# Side-chain changes in a minibinder against a Leuconostoc XRE family regulator

The target was an XRE family transcriptional regulator from Leuconostoc, possibly a single domain of it.

Target sequence: MKLGDFLIQKRLAKRMGQNEAADLMKIDRSRLSRIERGTVKIYGDEISKVARVLDISEIELLRIINECQE

Starting binder: SELEELALEFFQAYPEARQIVKEEDYKELDYYLNKFKKLLFRANDLEYEKNQAEKKGEKEKAKKLEKKIEKIVKKMDKLKMEFIKKVLALQ

A model of the two together, with the target as the first chain:
């Protein structure tokens, strides 16, 4: 499972547009877009922001990130 | 919105399709997933541009962008229906 696809699905399950999600996360929309596309890695300081907004366990998110990393 | 609902339907259907078709057909399912994601990403980029145009008071630009988004949503809907038909045929 790709991290970006997981995040897209969680965002969509909350009926969130990408602009709205980025604003709530306090992350640039372009940054969120790149994370979802899988072209950049998520930063450590972004994990809690993303997890909080998407209602994801930080432990679950970290586990998926570790599974997707090289 | 209609974009988010349509995309959610596809992202929910895709893993279910992989559970019922043969492994040899996974490449064909991935073809639809990749095409759908490209349209979704383009729509999201246009949504950002529209949001920026609205913040600047550029109403005519925002209207043009909304029409472009609507066309992409129609393409995404057609692609989702094609995906469903393909899955049923591969079953």
């Amino acid at each position: 499972m790709k991290l970006g696809d997981f995040l897209i699905q969680k965002r969509l399950a909350k009926r969130m547009g990408q602009n709205e999600a980025a604003d709530l996360m306090k992350i640039d929309r372009s940054r969120l877009s790149r994370i979802e596309r899988g072209t950049v890695k998520i930063y450590g300081d972004e994990i809690s922001k993303v997890a909080r907004v998407l209602d994801i366990s930080e432990i679950e998110l970290l586990r998926i990130i570790n599974e997707c990393q090289e | 919105s209609e974009l988010e609902e349509l995309a959610l339907e596809f992202f929910q259907a895709y893993p279910e399709a992989r559970q019922i078709v043969k492994e040899e057909d996974y490449k064909e399912l991935d073809y639809y997933l990749n095409k759908f994601k490209k349209l979704l990403f383009r729509a999201n980029d246009l949504e950002y541009e529209k949001n920026q145009a609205e913040k600047k008071g550029e109403k005519e630009k925002a209207k043009k962008l909304e029409k472009k988004i609507e066309k992409i949503v129609k393409k995404m809907d057609k692609l989702k229906m094609e995906f469903i038909k393909k899955v049923l045929a591969l079953q």

Nothing was measured in a lab: all structures and outcomes here were computed predictions.

## 1. Phenylalanine 41 to aspartate

Binder Phe41, in helix 2, lay against target Ile8, Glu36 and Arg37. Changing it to aspartate was predicted to be severely damaging, so the starting design remained the incumbent. Asp41 touched only Arg37, and binder Asp45 lost its salt bridge to that arginine. The change probably stripped nonpolar cover from Ile8 while placing a negative charge near Glu36.

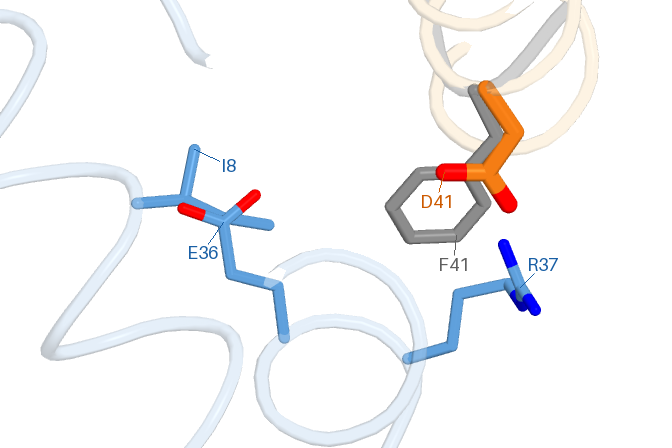
Phenylalanine 41 to aspartate, with the old side chain in gray, the new one in orange, and target Ile8, Glu36 and Arg37 in blue. Throughout, dashed lines are the polar contacts of just the one model drawn; only those that persist from model to model count as bonds in the text.

## 2. Phenylalanine 41 to leucine

This candidate replaced the same ring with leucine, and the change was predicted to be damaging. Leu41 still reached target Ile8, Glu36 and Arg37, but contacts shifted elsewhere: binder Lys37 and Asn44 gained hydrogen bonds, while Glu47 lost its backbone hydrogen bond to target Asn19. Leucine cost less than aspartate, suggesting that the site preferred a hydrophobic group and was better filled by a broad ring. Phe41 stayed.

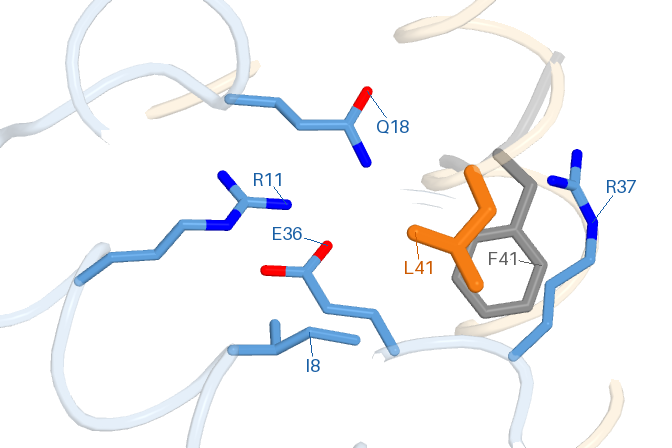
Phenylalanine 41 to leucine, with target Ile8, Arg11, Gln18, Glu36 and Arg37.

## 3. Glutamate 5 to aspartate

In helix 1, binder Glu5 formed a salt bridge with target Arg15. Shortening it to aspartate was predicted to be tolerated, with no gain over the incumbent. Asp5 kept the bridge, presumably because the flexible arginine could accommodate a shorter partner.

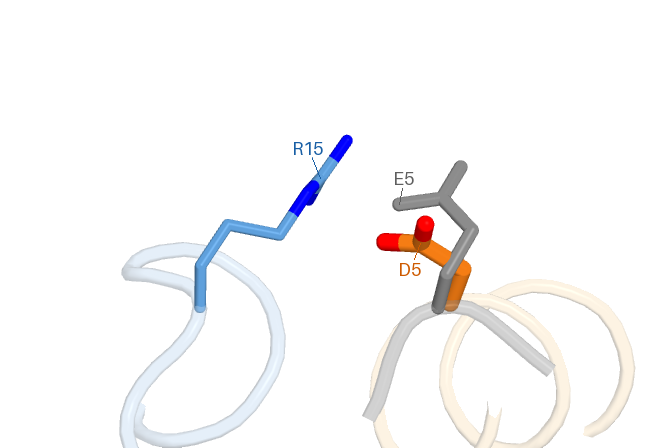
Glutamate 5 to aspartate, beside target Arg15.

## 4. Glutamate 5 to tyrosine

Here tyrosine replaced the glutamate that paired with target Arg15. The predicted effect was neutral, and Glu5 was retained. Tyr5 made no lasting contact with the target, which implied that the salt bridge contributed little.

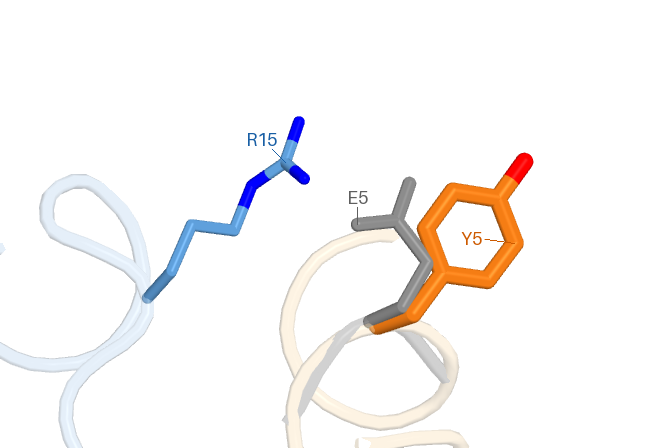
Glutamate 5 to tyrosine, beside target Arg15.

## 5. Glutamate 47 to glutamine and glutamate 60 to lysine

Binder Glu47, in helix 2, had a backbone hydrogen bond with target Asn19, whereas Glu60, in helix 3, had no regular target partner. Together the changes were predicted to be tolerated, but neither was kept. Gln47 only grazed Asn19, Lys60 stayed clear of the target, and binder Tyr48 picked up contact with Asn19. The small loss and gain may have offset each other.

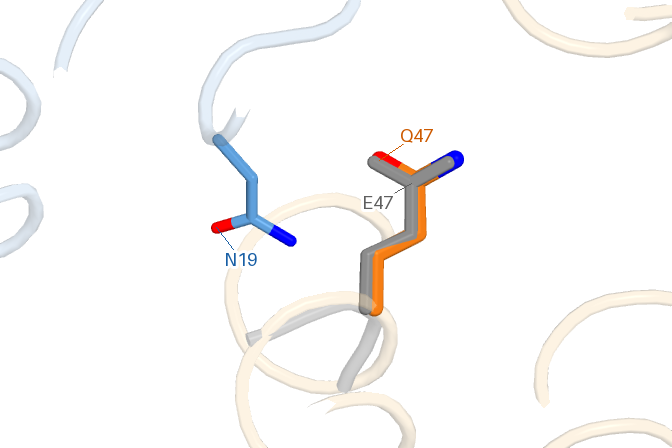
Glutamate 47 to glutamine, beside target Asn19.

## 6. Leucine 8 to alanine

Leu8, in the binder's first helix, rested on target Leu12 and Ala13. Alanine was predicted to be advantageous, and this candidate became the incumbent. Ala8 contacted target Leu12 and Arg15, binder Glu4 and Glu5 also settled against Arg15, and binder Phe11 reached target Gln9. Removing leucine's branched side chain may have let the helix seat more comfortably.

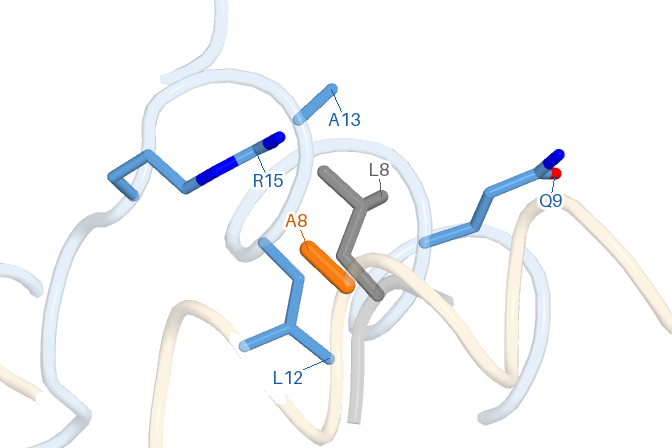
Leucine 8 to alanine, with target Gln9, Leu12, Ala13 and Arg15.

## 7. Alanine 7 to glycine

Next door, binder Ala7 leaned on target Leu12. The change to glycine was predicted to be advantageous and joined Ala8 in the incumbent. Gly7 hardly met Leu12, and nothing new formed elsewhere. The contacts did not explain the gain, and glycine usually makes a helix less stable.

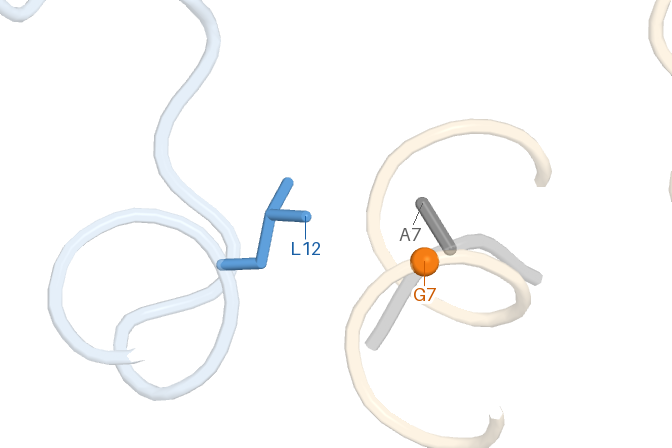
Alanine 7 to glycine, beside target Leu12.

## 8. Tyrosine 48 to leucine

Binder Tyr48, in helix 2, lay against target Arg29. Leucine there was predicted to be highly damaging and was dropped. Leu48 still touched Arg29, but the arginine lost its salt bridge to binder Asp45 and ended up near the positive charge of binder Lys55. The hydrogen bond from binder Glu47 to target Asn19 also disappeared. The flat ring had probably helped position Arg29 and the polar contacts around it.

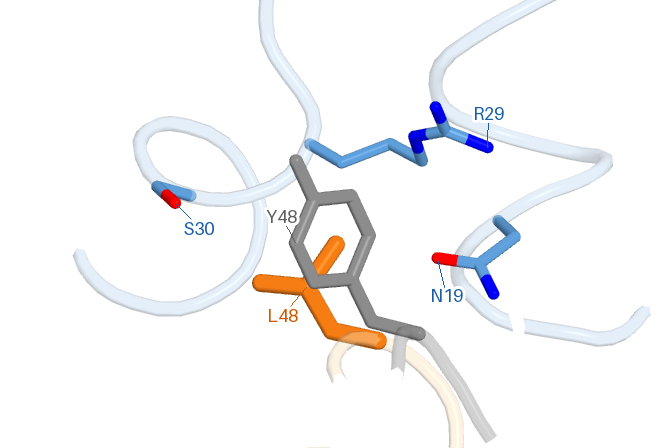
Tyrosine 48 to leucine, with target Asn19, Arg29 and Ser30.

## 9. Tyrosine 48 to glutamine

Glutamine next took the place of the ring beside target Arg29. This change was predicted to be damaging, so Tyr48 remained. Gln48 kept contact with the arginine and the Asp45 bridge survived, perhaps explaining why it cost less than leucine. Binder Glu47 again lost its bond to target Asn19, so merely touching Arg29 seemed insufficient.

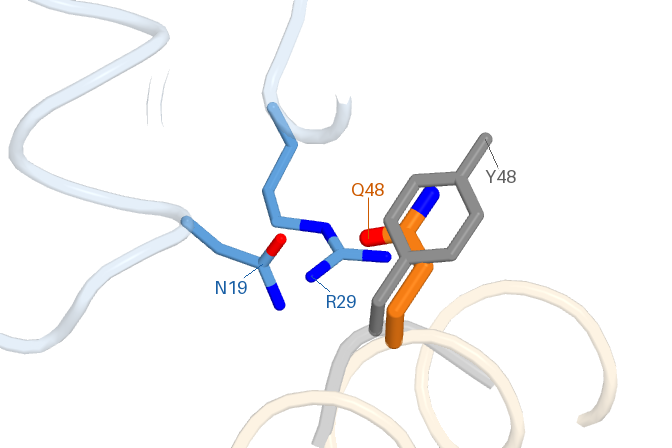
Tyrosine 48 to glutamine, with target Asn19 and Arg29.

## 10. Leucine 6 to valine and leucine 88 to lysine

Neither binder Leu6, in helix 1, nor Leu88, in helix 3, consistently touched the target. The pair of changes was predicted to be advantageous, and both entered the incumbent. Val6 and Lys88 also stayed off the interface, although binder Leu40 now met target Ile8. A subtle adjustment of the binder's helices was one possible cause, but neither change could be credited alone.

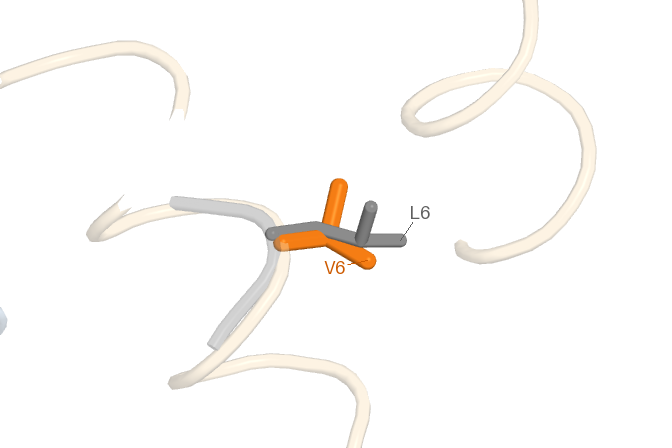
Leucine 6 to valine, with no target residue near enough to show.

## 11. Asparagine 44 to glutamine

Binder Asn44, in helix 2, sat against target Gln18. The longer amide was predicted to be tolerated, leaving the incumbent in place. Gln44 kept that contact and added a hydrogen bond to target Arg11, while binder Phe41 gained contact with target Glu36. However, binder Glu4 and Leu40 parted from target Met16 and Ile8, respectively, possibly cancelling any benefit.

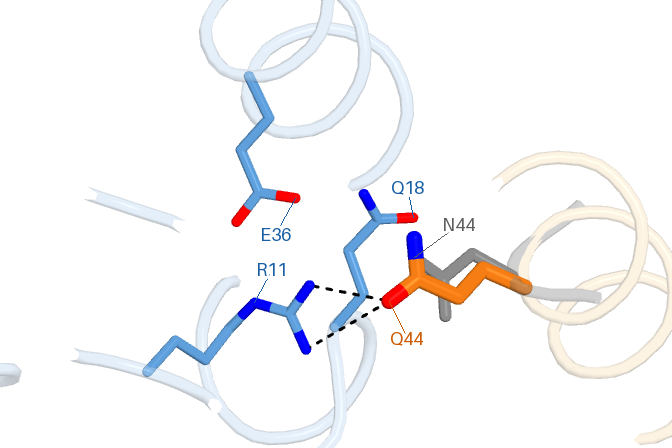
Asparagine 44 to glutamine, with target Arg11, Gln18 and Glu36.

## 12. Leucine 40 to tyrosine

Binder Leu40, also in helix 2, contacted target Ile8. The tyrosine change was set aside after it was predicted to be severely damaging. Tyr40 touched target Ile8 and Leu12 and hydrogen bonded to Arg11. Among other shifts, though, binder Glu4 lost target Met16 and binder Phe11 lost target Asp5. The bulky ring may have disturbed the seating of helix 1, outweighing its own new contacts.

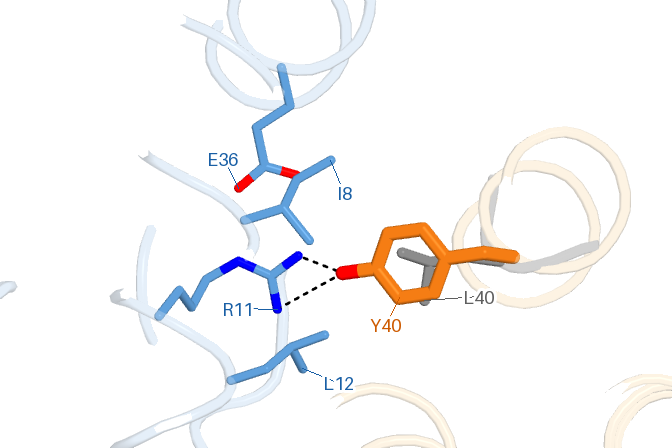
Leucine 40 to tyrosine, with target Ile8, Arg11, Leu12 and Glu36.

## 13. Tyrosine 48 to phenylalanine

This candidate removed the hydroxyl from the binder ring that rested on target Arg29. The change was predicted to be neutral and was not carried forward. Phe48 held the same contact, with no losses elsewhere. Alongside the leucine and glutamine results, this pointed to the aromatic ring as the useful feature, plausibly because it suited arginine's flat, positively charged end.

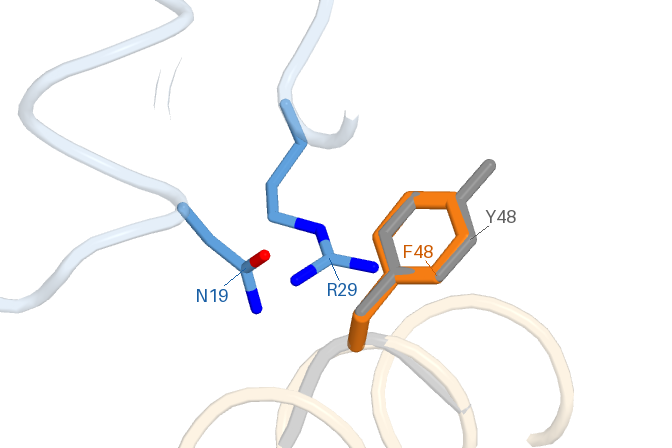
Tyrosine 48 to phenylalanine, with target Asn19 and Arg29.

## 14. Glutamate 4 to glutamine

Near the start of helix 1, binder Glu4 lay across target Leu12, Arg15, Met16 and Gly17. Glutamine was predicted to be tolerated but did not displace the incumbent. Gln4 kept all those partners except Leu12, and binder Leu40 slipped away from target Ile8. The negative charge at position 4 therefore appeared dispensable.

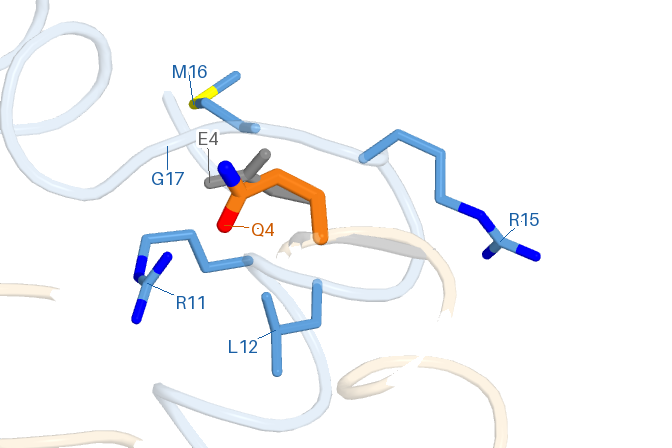
Glutamate 4 to glutamine, with target Arg11, Leu12, Arg15, Met16 and Gly17.

## 15. Phenylalanine 11 to aspartate

Binder Phe11, in helix 1, covered target Asp5, Ile8, Gln9 and Leu12 and had a backbone hydrogen bond with Gln9. Swapping it for aspartate was predicted to be damaging, and Phe11 stayed. Asp11 touched only Gln9, and binder Lys37 no longer lay against target Asp5. A short acid was probably a poor cover for this largely nonpolar patch and may also have been repelled by Asp5.

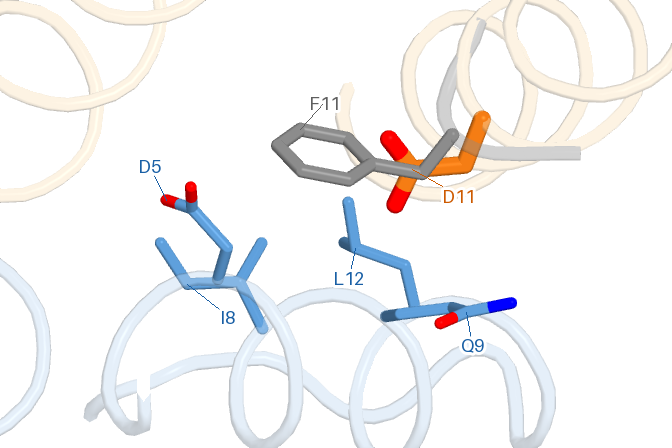
Phenylalanine 11 to aspartate, with target Asp5, Ile8, Gln9 and Leu12.

## 16. Alanine 8 to tryptophan

Binder Ala8 sat against target Leu12 and Arg15. Tryptophan was predicted to be tolerated, with no advantage, so alanine was kept. Trp8 added target Gln9 and Ala13 to those partners, while binder Phe41 gained target Glu36 and binder Leu40 lost target Ile8. Because so large a residue matched alanine, leucine's earlier disadvantage was more likely a matter of shape than of size alone.

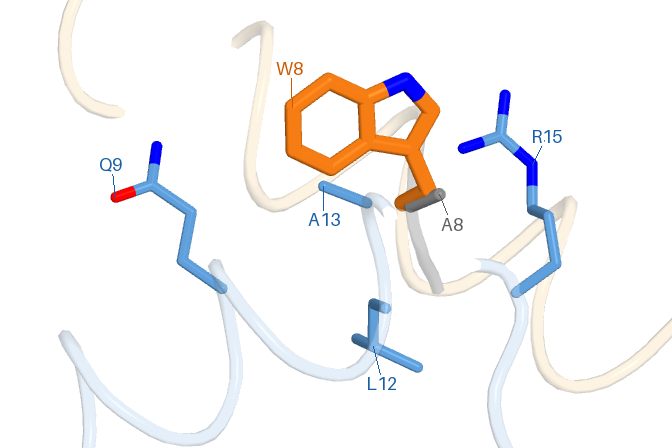
Alanine 8 to tryptophan, with target Gln9, Leu12, Ala13 and Arg15.

## The final design and what the predictions favored

Best design overall: SELEEVGAEFFQAYPEARQIVKEEDYKELDYYLNKFKKLLFRANDLEYEKNQAEKKGEKEKAKKLEKKIEKIVKKMDKLKMEFIKKVKALQ

It carried leucine 6 to valine, alanine 7 to glycine, leucine 8 to alanine and leucine 88 to lysine. Together these were predicted to be strongly advantageous over the start, and the interface was modelled with confidence.

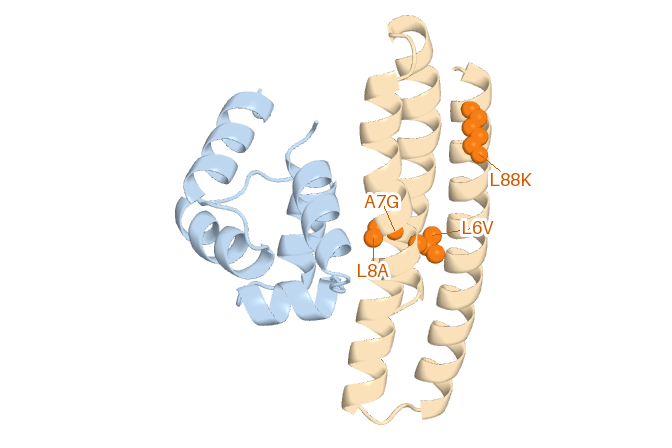
The final complex, with the target in pale blue, the binder in pale orange and side chains that differ from the start as orange spheres.

The predictions favored aromatic rings at three binder positions: Phe11 over target Ile8 and Leu12, Phe41 against target Ile8 and Arg37, and tyrosine or phenylalanine at 48 against target Arg29. Around them, binder Asp45 formed salt bridges with target Arg29 and Arg37, and binder Lys37 with target Asp5, although neither position was varied.

Facing target Leu12, the binder did better with glycine than alanine at 7, and with alanine than leucine at 8, where tryptophan also fitted. Val6 and Lys88 were favored as a pair, while binder positions 4, 5, 44 and 47 accepted the substitutions tried without benefit. The predictions argued against aspartate at 11 or 41, a nonaromatic residue at 41 or 48, and enlarging Leu40 to tyrosine, even though that added contacts.